# Tuning a Nanobody Against a Tail Assembly Chaperone, Mutation by Mutation

The target is a tail assembly chaperone, possibly one domain of the full protein. Such chaperones help phages build their tails.

Target sequence: MREFTTSAKVAQQAGDGNKLPDVKFKLDKVEMTCRAPKDAQLAYLVAAASTSRTQEDQVAAVLDFFEQTLDPMSLRVFRKRLLDTDDEFDFSDAMGIFTHVVEEWSARPTGSGSDS

The binder is a nanobody, a single antibody domain that reaches its target mainly through three loops, CDR1, CDR2 and CDR3.

Starting design: QVQLVESGGGLVQPGGSLRLSCAASGSLFGLYTHGWYRQAPGKQRELVAHITYDGRTNYADSVKGRFTISRDNAKNTVYLQMNSLKPEDTAVYYCNERFLLAGILRGYDSSEFTSWGQGTQVTVSS

A model of the two together, with the target as the first chain:
């Protein structure tokens, strides 16, 4: 039986530099937080929406993005509103938030047009 | 799936104007950044202008003040208004779109997540 030990556990979680910051936004008046994804989460999400994708795959990628990045409190608010038939919050709003959050990460100092 | 169609190129005299259009289909327009690039014969393709869904723009220094990128979200179309054209602006102009999430993948080649149009020729000559 081969054993694998997680190398990311080697106390590289804080002070490692170049990590994406959490993004905060307000949904109406509620403060929401997207936590910076690790590389595996990004790879998973991008692979799900890779080349030659349908619009259905693009919808799924946006929803999966929020499932993976919103902190637990924010995710509960997001899902409750998004899935409530009587709530005006809808997928077009979620797409706008997605765009904002990802562009905040793309605008970070190390990112210029060639990197993002 | 994703398809980008450029139009509006042509022959124009120095000091003239052209407006390029790029119609996008097969994509949820707001999930992508869009840009105009150009490539002159024997040169590398270079960024001309870039625009985000929320309207933030970036321009190459050589075109700043002369070119304006804009978008019409209802028509899924990106525009490049080119004023005060110079012979050095002669090139094939390409539009592109890149899935926003792919742009934050570090350490990976994200070129597979970029879609390009076929290009439109702009020629500035007296």
């Amino acid at each position: 039986m081969r054993e694998f030990t997680t190398s990311a556990k080697v106390a590289q979680q804080a002070g490692d530099g170049n990590k994406l910051p959490d993004v905060k936004f307000k949904l109406d008046k509620v403060e929401m937080t997207c936590r910076a994804p690790k590389d595996a989460q990004l790879a998973y999400l991008v692979a799900a929406a890779s080349t030659s994708r349908t619009q259905e795959d693009q919808v799924a990628a946006v929803l999966d993005f929020f499932e993976q990045t919103l902190d637990p409190m924010s995710l509960r608010v997001f899902r409750k509103r998004l899935l409530d038939t009587d709530d005006e919050f809808d997928f077009s709003d979620a797409m706008g938030i997605f765009t904002h959050v990802v562009e905040e990460w793309s605008a970070r100092p190390t990112g210029s047009g060639s990197d993002s | 799936q994703v398809q980008l169609v450029e139009s509006g190129g042509g022959l124009v005299q120095p000091g003239g104007s052209l407006r390029l259009s790029c119609a996008a289909s097969g994509s949820l327009f707001g999930l992508y950044t869009h840009g105009w690039y150009r490539q002159a014969p024997g040169k590398q393709r270079e960024l001309v202008a870039h625009i985000t869904y929320d309207g933030r723009t970036n321009y190459a220094d050589s075109v700043k003040g002369r070119f304006t990128i804009s978008r019409d979200n209802a028509k899924n179309t990106v525009y490049l208004q080119m004023n005060s054209l110079k012979p050095e602006d002669t090139a094939v102009y390409y539009c592109n779109e890149r899935f926003l999430l792919a742009g934050i993948l570090r350490g990976y080649d994200s070129s597979e997540f970029t879609s390009w149009g076929q290009g439109t020729q702009v020629t500035v000559s007296s």

Residues are numbered sequentially along each chain, not by an antibody scheme. The structures and the outcomes are both computed, not measured: each change in binding is read from how a structure prediction model rates that variant's interface.

In the starting model, the nanobody sits across target helices. CDR1 lies over Q58 and M95, with binder L28 and L31 packing there and the backbone of G26 hydrogen-bonding to Q58. CDR2 sits near target E103, where binder R56 forms a salt bridge and binder D54 brings a like charge close. CDR3 supplies much of the greasy contact: F99, L100, L101, I104, L105 and F113 lie against target residues such as L42, V46, A49, F98 and V102. This design is the first template. Each trial mutates the current template, and a variant becomes the new template only if it is predicted to be better.

Trial 1. The mutations are G26A/L31Y/L101Y, two in CDR1 and one in CDR3. A binder with G26A/L31Y/L101Y is predicted to be a far weaker hit than the template, which stays. In the template, L31 packs on target Q58, V62, M95 and F98, while L101 packs on L45, V46, F65, F98 and V102. The variant has no reliably modelled interface, so its new contacts cannot be read. One inference is that tyrosine, larger than leucine and carrying a polar hydroxyl, suits these greasy sites poorly. The share owed to G26A is unknown.

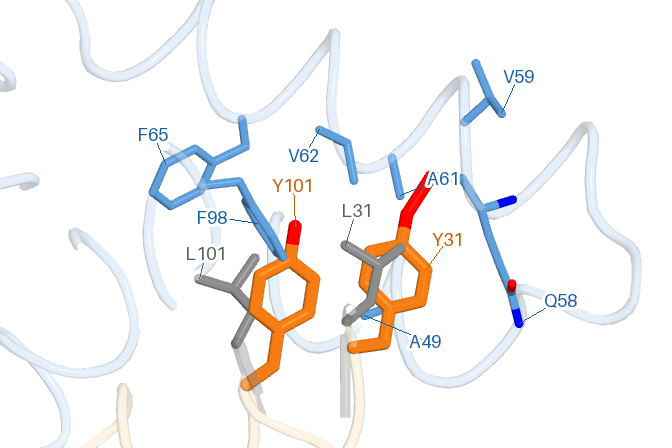
Close-up of L31Y and L101Y near target residues Q58, V62, F65 and F98, with the old side chains in gray, the new ones in orange and the target's residues in blue. In every panel, a dashed line is a polar contact in that particular model; the text follows the consensus of the predictions, so the two can differ.

Trial 2. The mutations are G26K/S27R, neighbors in CDR1. The G26K/S27R mutant should bind the target less avidly than the template, by the model's estimate, so the template is kept. Before the change, the backbone of G26 hydrogen-bonds to target Q58, and S27 only grazes Q55 and Q58. Afterward the model does not place either residue with confidence. The pair adds two positive charges near a stretch of target that includes the positively charged R53, so repulsion is a possible reason, though no modelled contact confirms it.

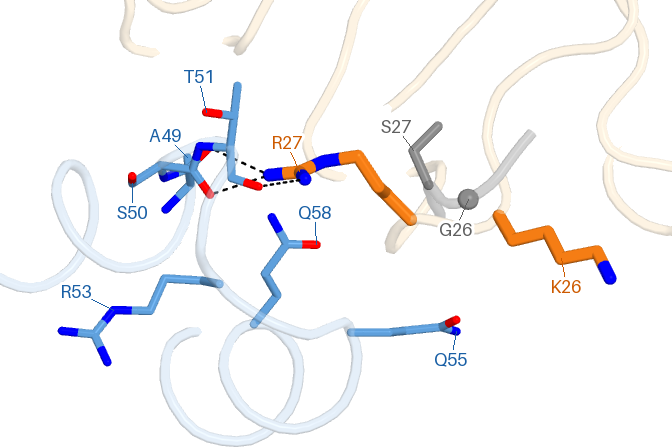
Close-up of G26K and S27R near target residues R53, Q55 and Q58.

Trial 3. The mutations are L28Y in CDR1 and Y53S in CDR2. Once the L28Y/Y53S variant is adopted, the binder is predicted to bind the target more tightly, and it becomes the new template. Y28 keeps L28's packing on target Q55, Q58 and M95 and its backbone hydrogen bond to Q58, and adds packing on V59. S53 gives up Y53's packing on T99 but keeps a backbone hydrogen bond to E103 and adds another hydrogen bond to it. Tyrosine's broad aromatic ring plausibly helps at position 28, but the two mutations arrive together and cannot be ranked.

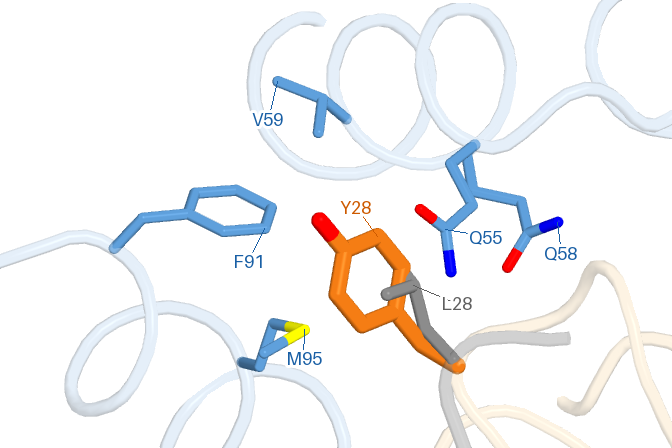
Close-up of L28Y near target residues Q55, Q58, V59 and M95.

Trial 4. The mutations are D54G in CDR2 and L101A/I104L in CDR3. With D54G/L101A/I104L in place, the binder is predicted to outperform the template, and all three carry forward. D54 had held its negative charge close to target E103; G54 hardly meets that residue. A101 keeps only the packing on V102, losing L45, F65 and F98, while L104 keeps L42 and W105 but loses S106. The binder also shifts its pose. Relief of the clash between like charges is a reasonable inference for part of the gain, since the contacts lost in CDR3 do not explain it.

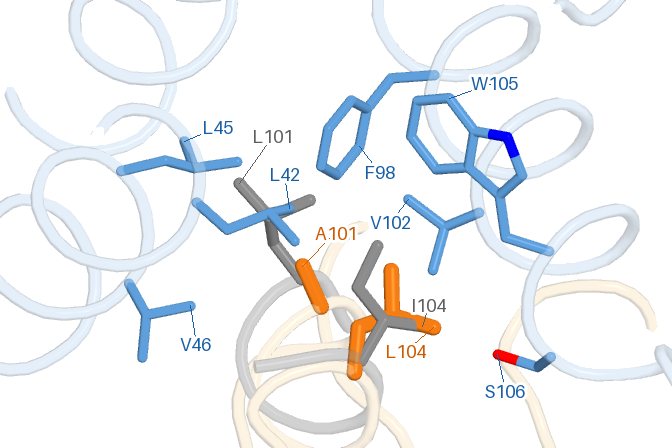
Close-up of L101A and I104L near target residues L42, L45, F98, V102 and W105.

Trial 5. The mutations are S27G/L31D, both in CDR1. Versus the template, the S27G/L31D variant is probably much the weaker binder, and it is not carried forward. L31 had packed on target Q58, V62, M95 and F98; D31 replaces all of that with one hydrogen bond to T99. G27 loses the backbone hydrogen bond that S27 made to Q55, and nearby Y28 lets go of V59 and M95. The likely reason is that a charged aspartate fits badly among greasy side chains.

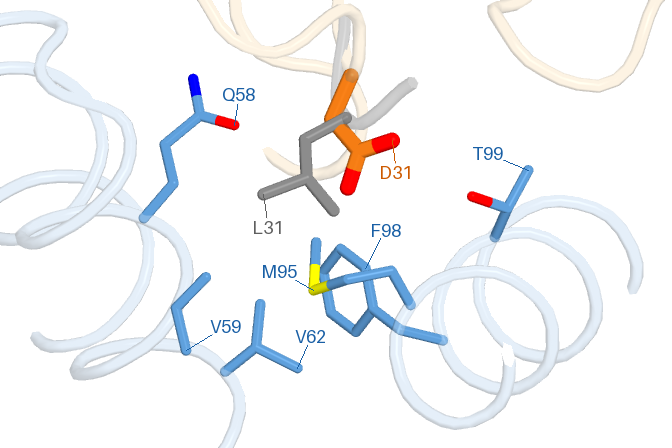
Close-up of L31D near target residues V62, M95, F98 and T99.

Trial 6. The mutations are Y32H in CDR1 and G54N in CDR2. Once Y32H/G54N is in the sequence, affinity is expected to be about unchanged, and the template stays. Y32 had hydrogen-bonded to the backbone of target A49 and to Q58, and packed on Q58; H32 does little more than graze Q58. N54, meanwhile, packs on E103, which G54 hardly reached. A loss at one site may be offset by a gain at the other, but the contacts do not settle it.

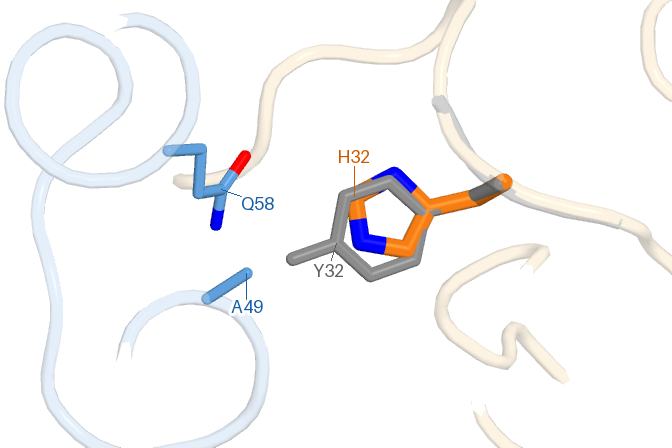
Close-up of Y32H near target residues A49 and Q58.

Trial 7. The mutations are F99L/F113L, both in CDR3. A binder with F99L/F113L is predicted to be a weaker hit than the template, which is retained. F99 had packed on target L45, V46, A49, V62 and F98, and L99 keeps only V46 and A49. L113 still packs on V46, as F113 did. Leucine is greasy but smaller than phenylalanine and has no aromatic ring, so it probably fills the space at position 99 less fully.

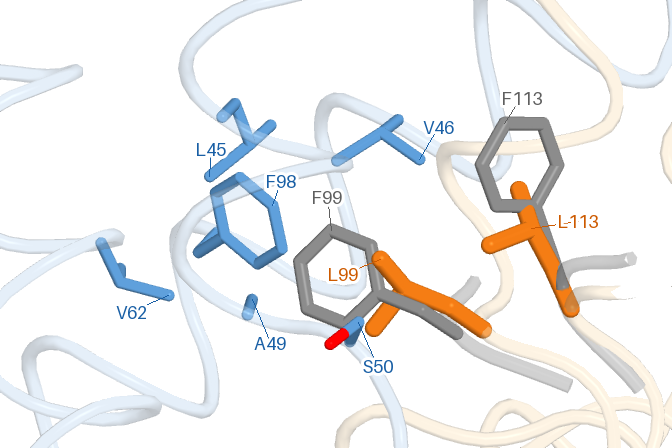
Close-up of F99L and F113L near target residues L45, V46, A49, V62 and F98.

Trial 8. The mutations are Y28P in CDR1 and F113L in CDR3. The Y28P/F113L mutant should bind the target less avidly than the template, according to the model, and is left behind. Y28 had packed on target Q55, V59, F91 and M95, with a backbone hydrogen bond to Q58. P28 packs only on Q55 and Q58, and that hydrogen bond is gone. L113 holds V46 and adds S50. The pose shifts too. Losing tyrosine's large ring is a plausible cause, though F113L is also present.

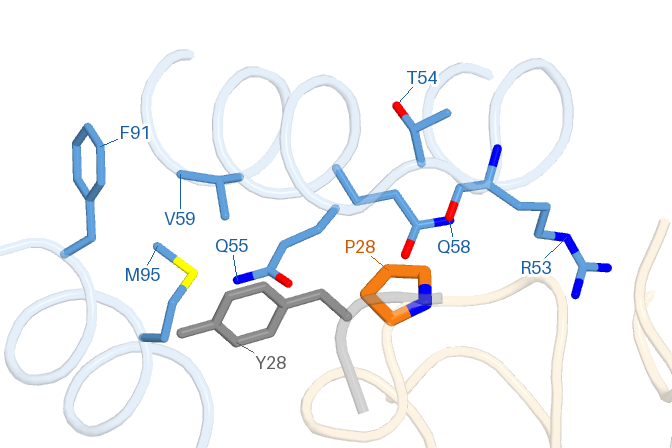
Close-up of Y28P near target residues Q55, Q58, V59, F91 and M95.

Trial 9. The mutations are G26H in CDR1 and L100I in CDR3. Once the G26H/L100I variant is adopted, the binder is predicted to bind the target more tightly, and it becomes the new template. H26 keeps the backbone hydrogen bond to target Q58 and gains one between backbones with Q55; the neighboring S25 also gains a backbone hydrogen bond to Q55. I100 keeps T99 and V102 and adds F98. The extra hydrogen bonds and greasy contact both fit the gain, but nothing separates the two mutations.

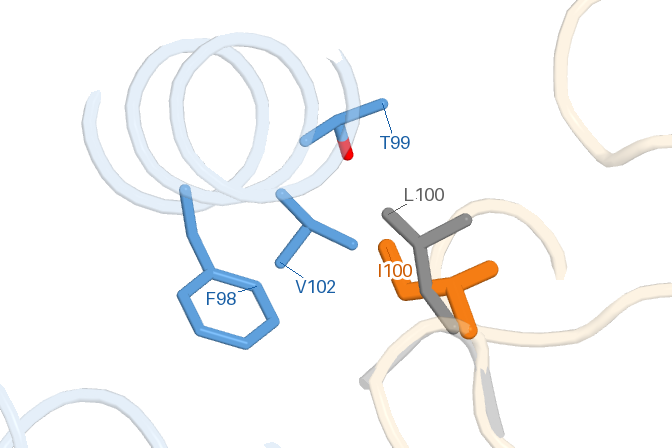
Close-up of L100I near target residues F98, T99 and V102.

Trial 10. The mutations are H26G in CDR1, a return to the starting residue, and G103P in CDR3. With H26G/G103P in place, the binder is predicted to underperform the template, which stays. G26 merely grazes target R53, Q55 and Q58, and the backbone hydrogen bonds made by H26 and S25 disappear. Position 103 has no steady contact before or after. Proline is more rigid than glycine, so it may disturb the loop, but the lost hydrogen bonds are the clearer change.

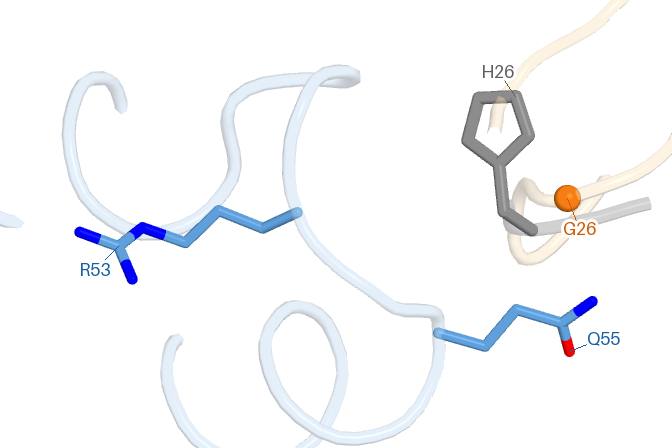
Close-up of H26G near target residues R53 and Q55.

Trial 11. The mutations are Y32N in CDR1 and F99V in CDR3. Versus the template, the Y32N/F99V variant is probably much the weaker binder, so it is set aside. Y32 had hydrogen-bonded to the backbone of target A49 and packed on Q58; N32 has only a slight touch on T51. V99 packs on A49 and S50, giving up L45, V46, V62 and F98. The backbone hydrogen bonds from S25 and H26 vanish as well. Both new side chains are smaller and lack an aromatic ring, which plausibly leaves the surface less well covered.

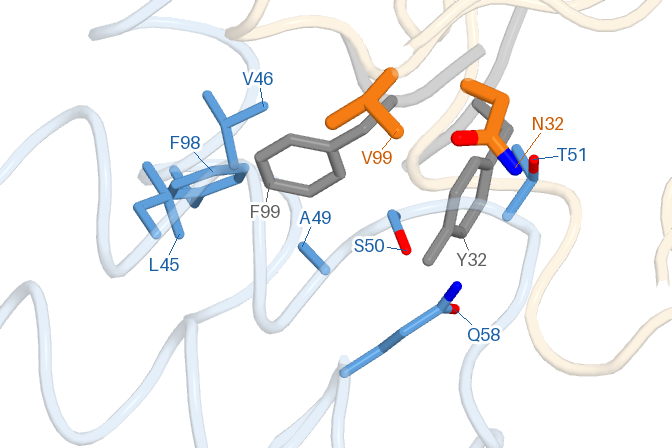
Close-up of Y32N and F99V near target residues L45, V46, A49, T51, Q58 and F98.

Trial 12. The mutations are I100L/R106F, both in CDR3. Once I100L/R106F is in the sequence, affinity is expected to be far lower, and the template holds. L100 packs on the same target residues as I100: F98, T99 and V102. Position 106 has no steady contact with either side chain. The visible losses are elsewhere, in the backbone hydrogen bonds of S25 and H26 to Q55 and Q58. The contacts at the mutated positions therefore do not explain so large a drop.

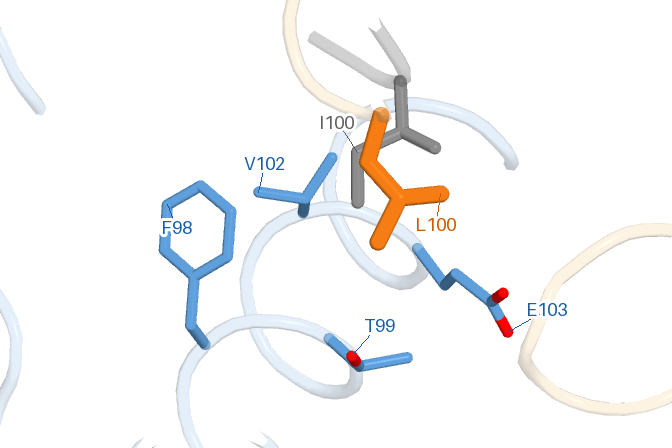
Close-up of I100L near target residues F98, T99 and V102.

Trial 13. The mutations are H26G in CDR1 and L104Q/F113V in CDR3. A binder with H26G/L104Q/F113V is predicted to be a weaker hit than the template, which remains. G26 keeps its backbone hydrogen bond to target Q58 but loses the one to Q55. Q104 trades L42 for L20 and a hydrogen bond to S106, still packing on W105. V113 holds S50 but loses V46. A polar glutamine is probably a poorer match than leucine for this greasy patch, though three mutations share the result.

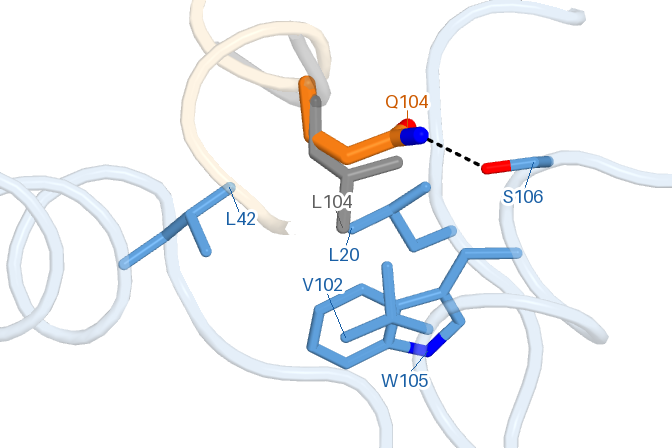
Close-up of L104Q near target residues L20, L42, W105 and S106.

Trial 14. The mutations are L104F/F113K, both in CDR3. The L104F/F113K mutant should bind the target far less avidly than the template, in the model's view, and is not adopted. L104 had packed on target L42 and W105, and F113 on V46 and S50. No trustworthy arrangement is predicted for the variant, so its contacts offer no explanation. One inference is that lysine's charge is unwelcome beside V46; the effect of the bulkier F104 cannot be separated.

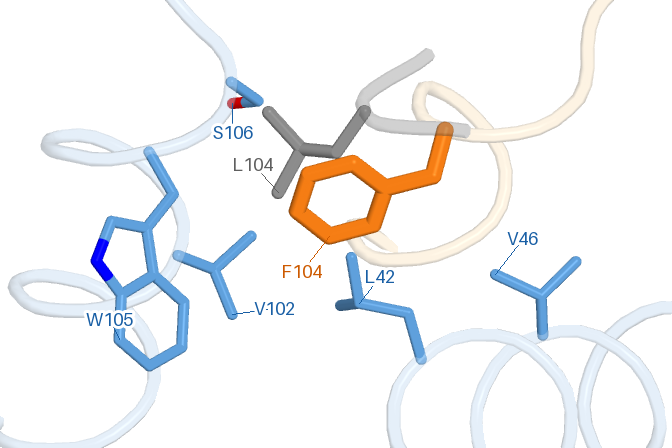
Close-up of L104F near target residues L42, V102 and W105.

Trial 15. The mutations are Y28L in CDR1, a return to the starting residue, and I100P in CDR3. Once the Y28L/I100P variant is adopted, the binder is predicted to bind the target much more loosely, so the template stands. Y28 had packed on target Q55, V59 and M95 with a backbone hydrogen bond to Q58, and I100 had packed on F98, T99 and V102. The model gives no dependable placement afterward. Rigid proline may not suit position 100, but this is only an inference, and Y28L may contribute.

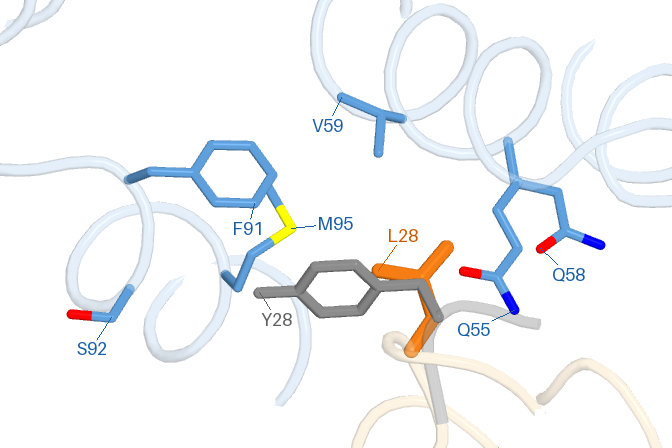
Close-up of Y28L near target residues Q55, Q58, V59 and M95.

Trial 16. The mutations are H26G in CDR1 and A102S/F113G in CDR3. With H26G/A102S/F113G in place, the binder is predicted to underperform the template, which is kept. Here G26 retains both backbone hydrogen bonds, to target Q55 and Q58, but S25 loses its own to Q55. S102, like A102, makes only slight contact. G113 has no side chain to pack on V46 and S50, and F99 loses V62. The missing aromatic ring at position 113 is a likely contributor.

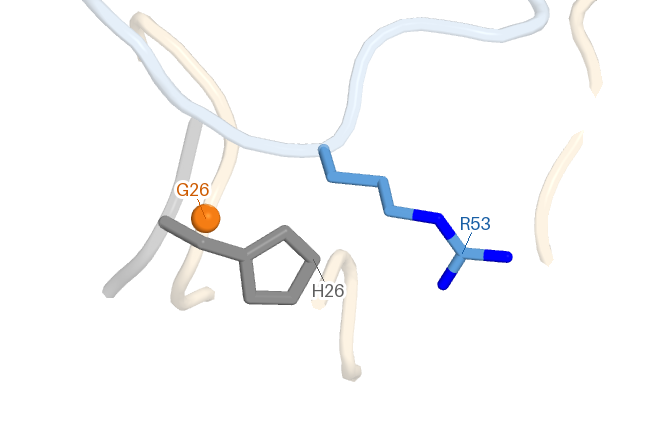
Close-up of H26G near target residue R53.

The best design overall is the template set in trial 9. It carries G26H/L28Y/Y53S/D54G/L100I/L101A/I104L relative to the start, and is predicted to bind far better than the starting design.

Final design: QVQLVESGGGLVQPGGSLRLSCAASHSYFGLYTHGWYRQAPGKQRELVAHITSGGRTNYADSVKGRFTISRDNAKNTVYLQMNSLKPEDTAVYYCNERFIAAGLLRGYDSSEFTSWGQGTQVTVSS

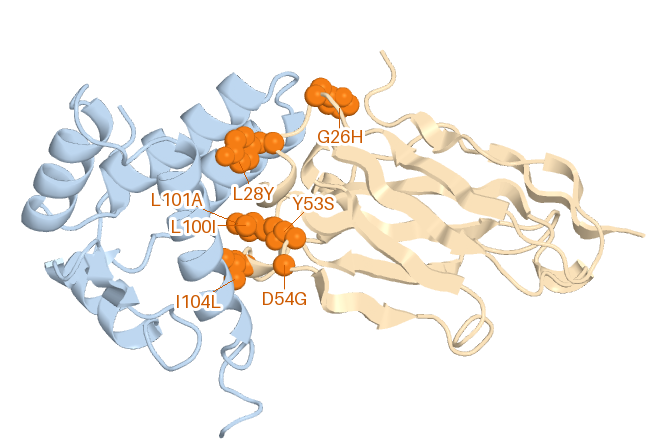
The whole final complex, with the target in pale blue, the binder in pale orange and the side chains that differ from the start shown as orange spheres.

What does this target want from a binder? The predictions favor a greasy, well-filled surface from CDR1 and CDR3 against its helices. At binder position 31, leucine sits among V62, M95 and F98, and both variants with tyrosine or aspartate there fall far behind. At 99, phenylalanine covers L45, V46, A49, V62 and F98; leucine and valine reach less, and the variants carrying them are weaker. At 28, tyrosine is favored over leucine and proline, though always with a second mutation present.

Position 104 favors leucine against L42 and W105, while the variants with glutamine or phenylalanine do worse. Position 113 favors phenylalanine near V46 and S50: every variant that replaces it is predicted to be weaker, always in company. Isoleucine at 100 and alanine at 101 belong to the best design, but neither is tested alone.

Along the edge of CDR1, backbone hydrogen bonds to Q55 and Q58 accompany the best prediction. Histidine at 26 goes with them, and each return to glycine coincides with a weaker result, again alongside other mutations. Near E103, a neutral residue at 54 looks preferable to aspartate, with glycine and asparagine about equally acceptable in the combinations tried.

The things to avoid are charge in the greasy patches, small replacements for the aromatic residues at 99 and 113, and a negative charge facing E103. These are lessons about predicted binding; whether any of these designs truly binds remains unknown.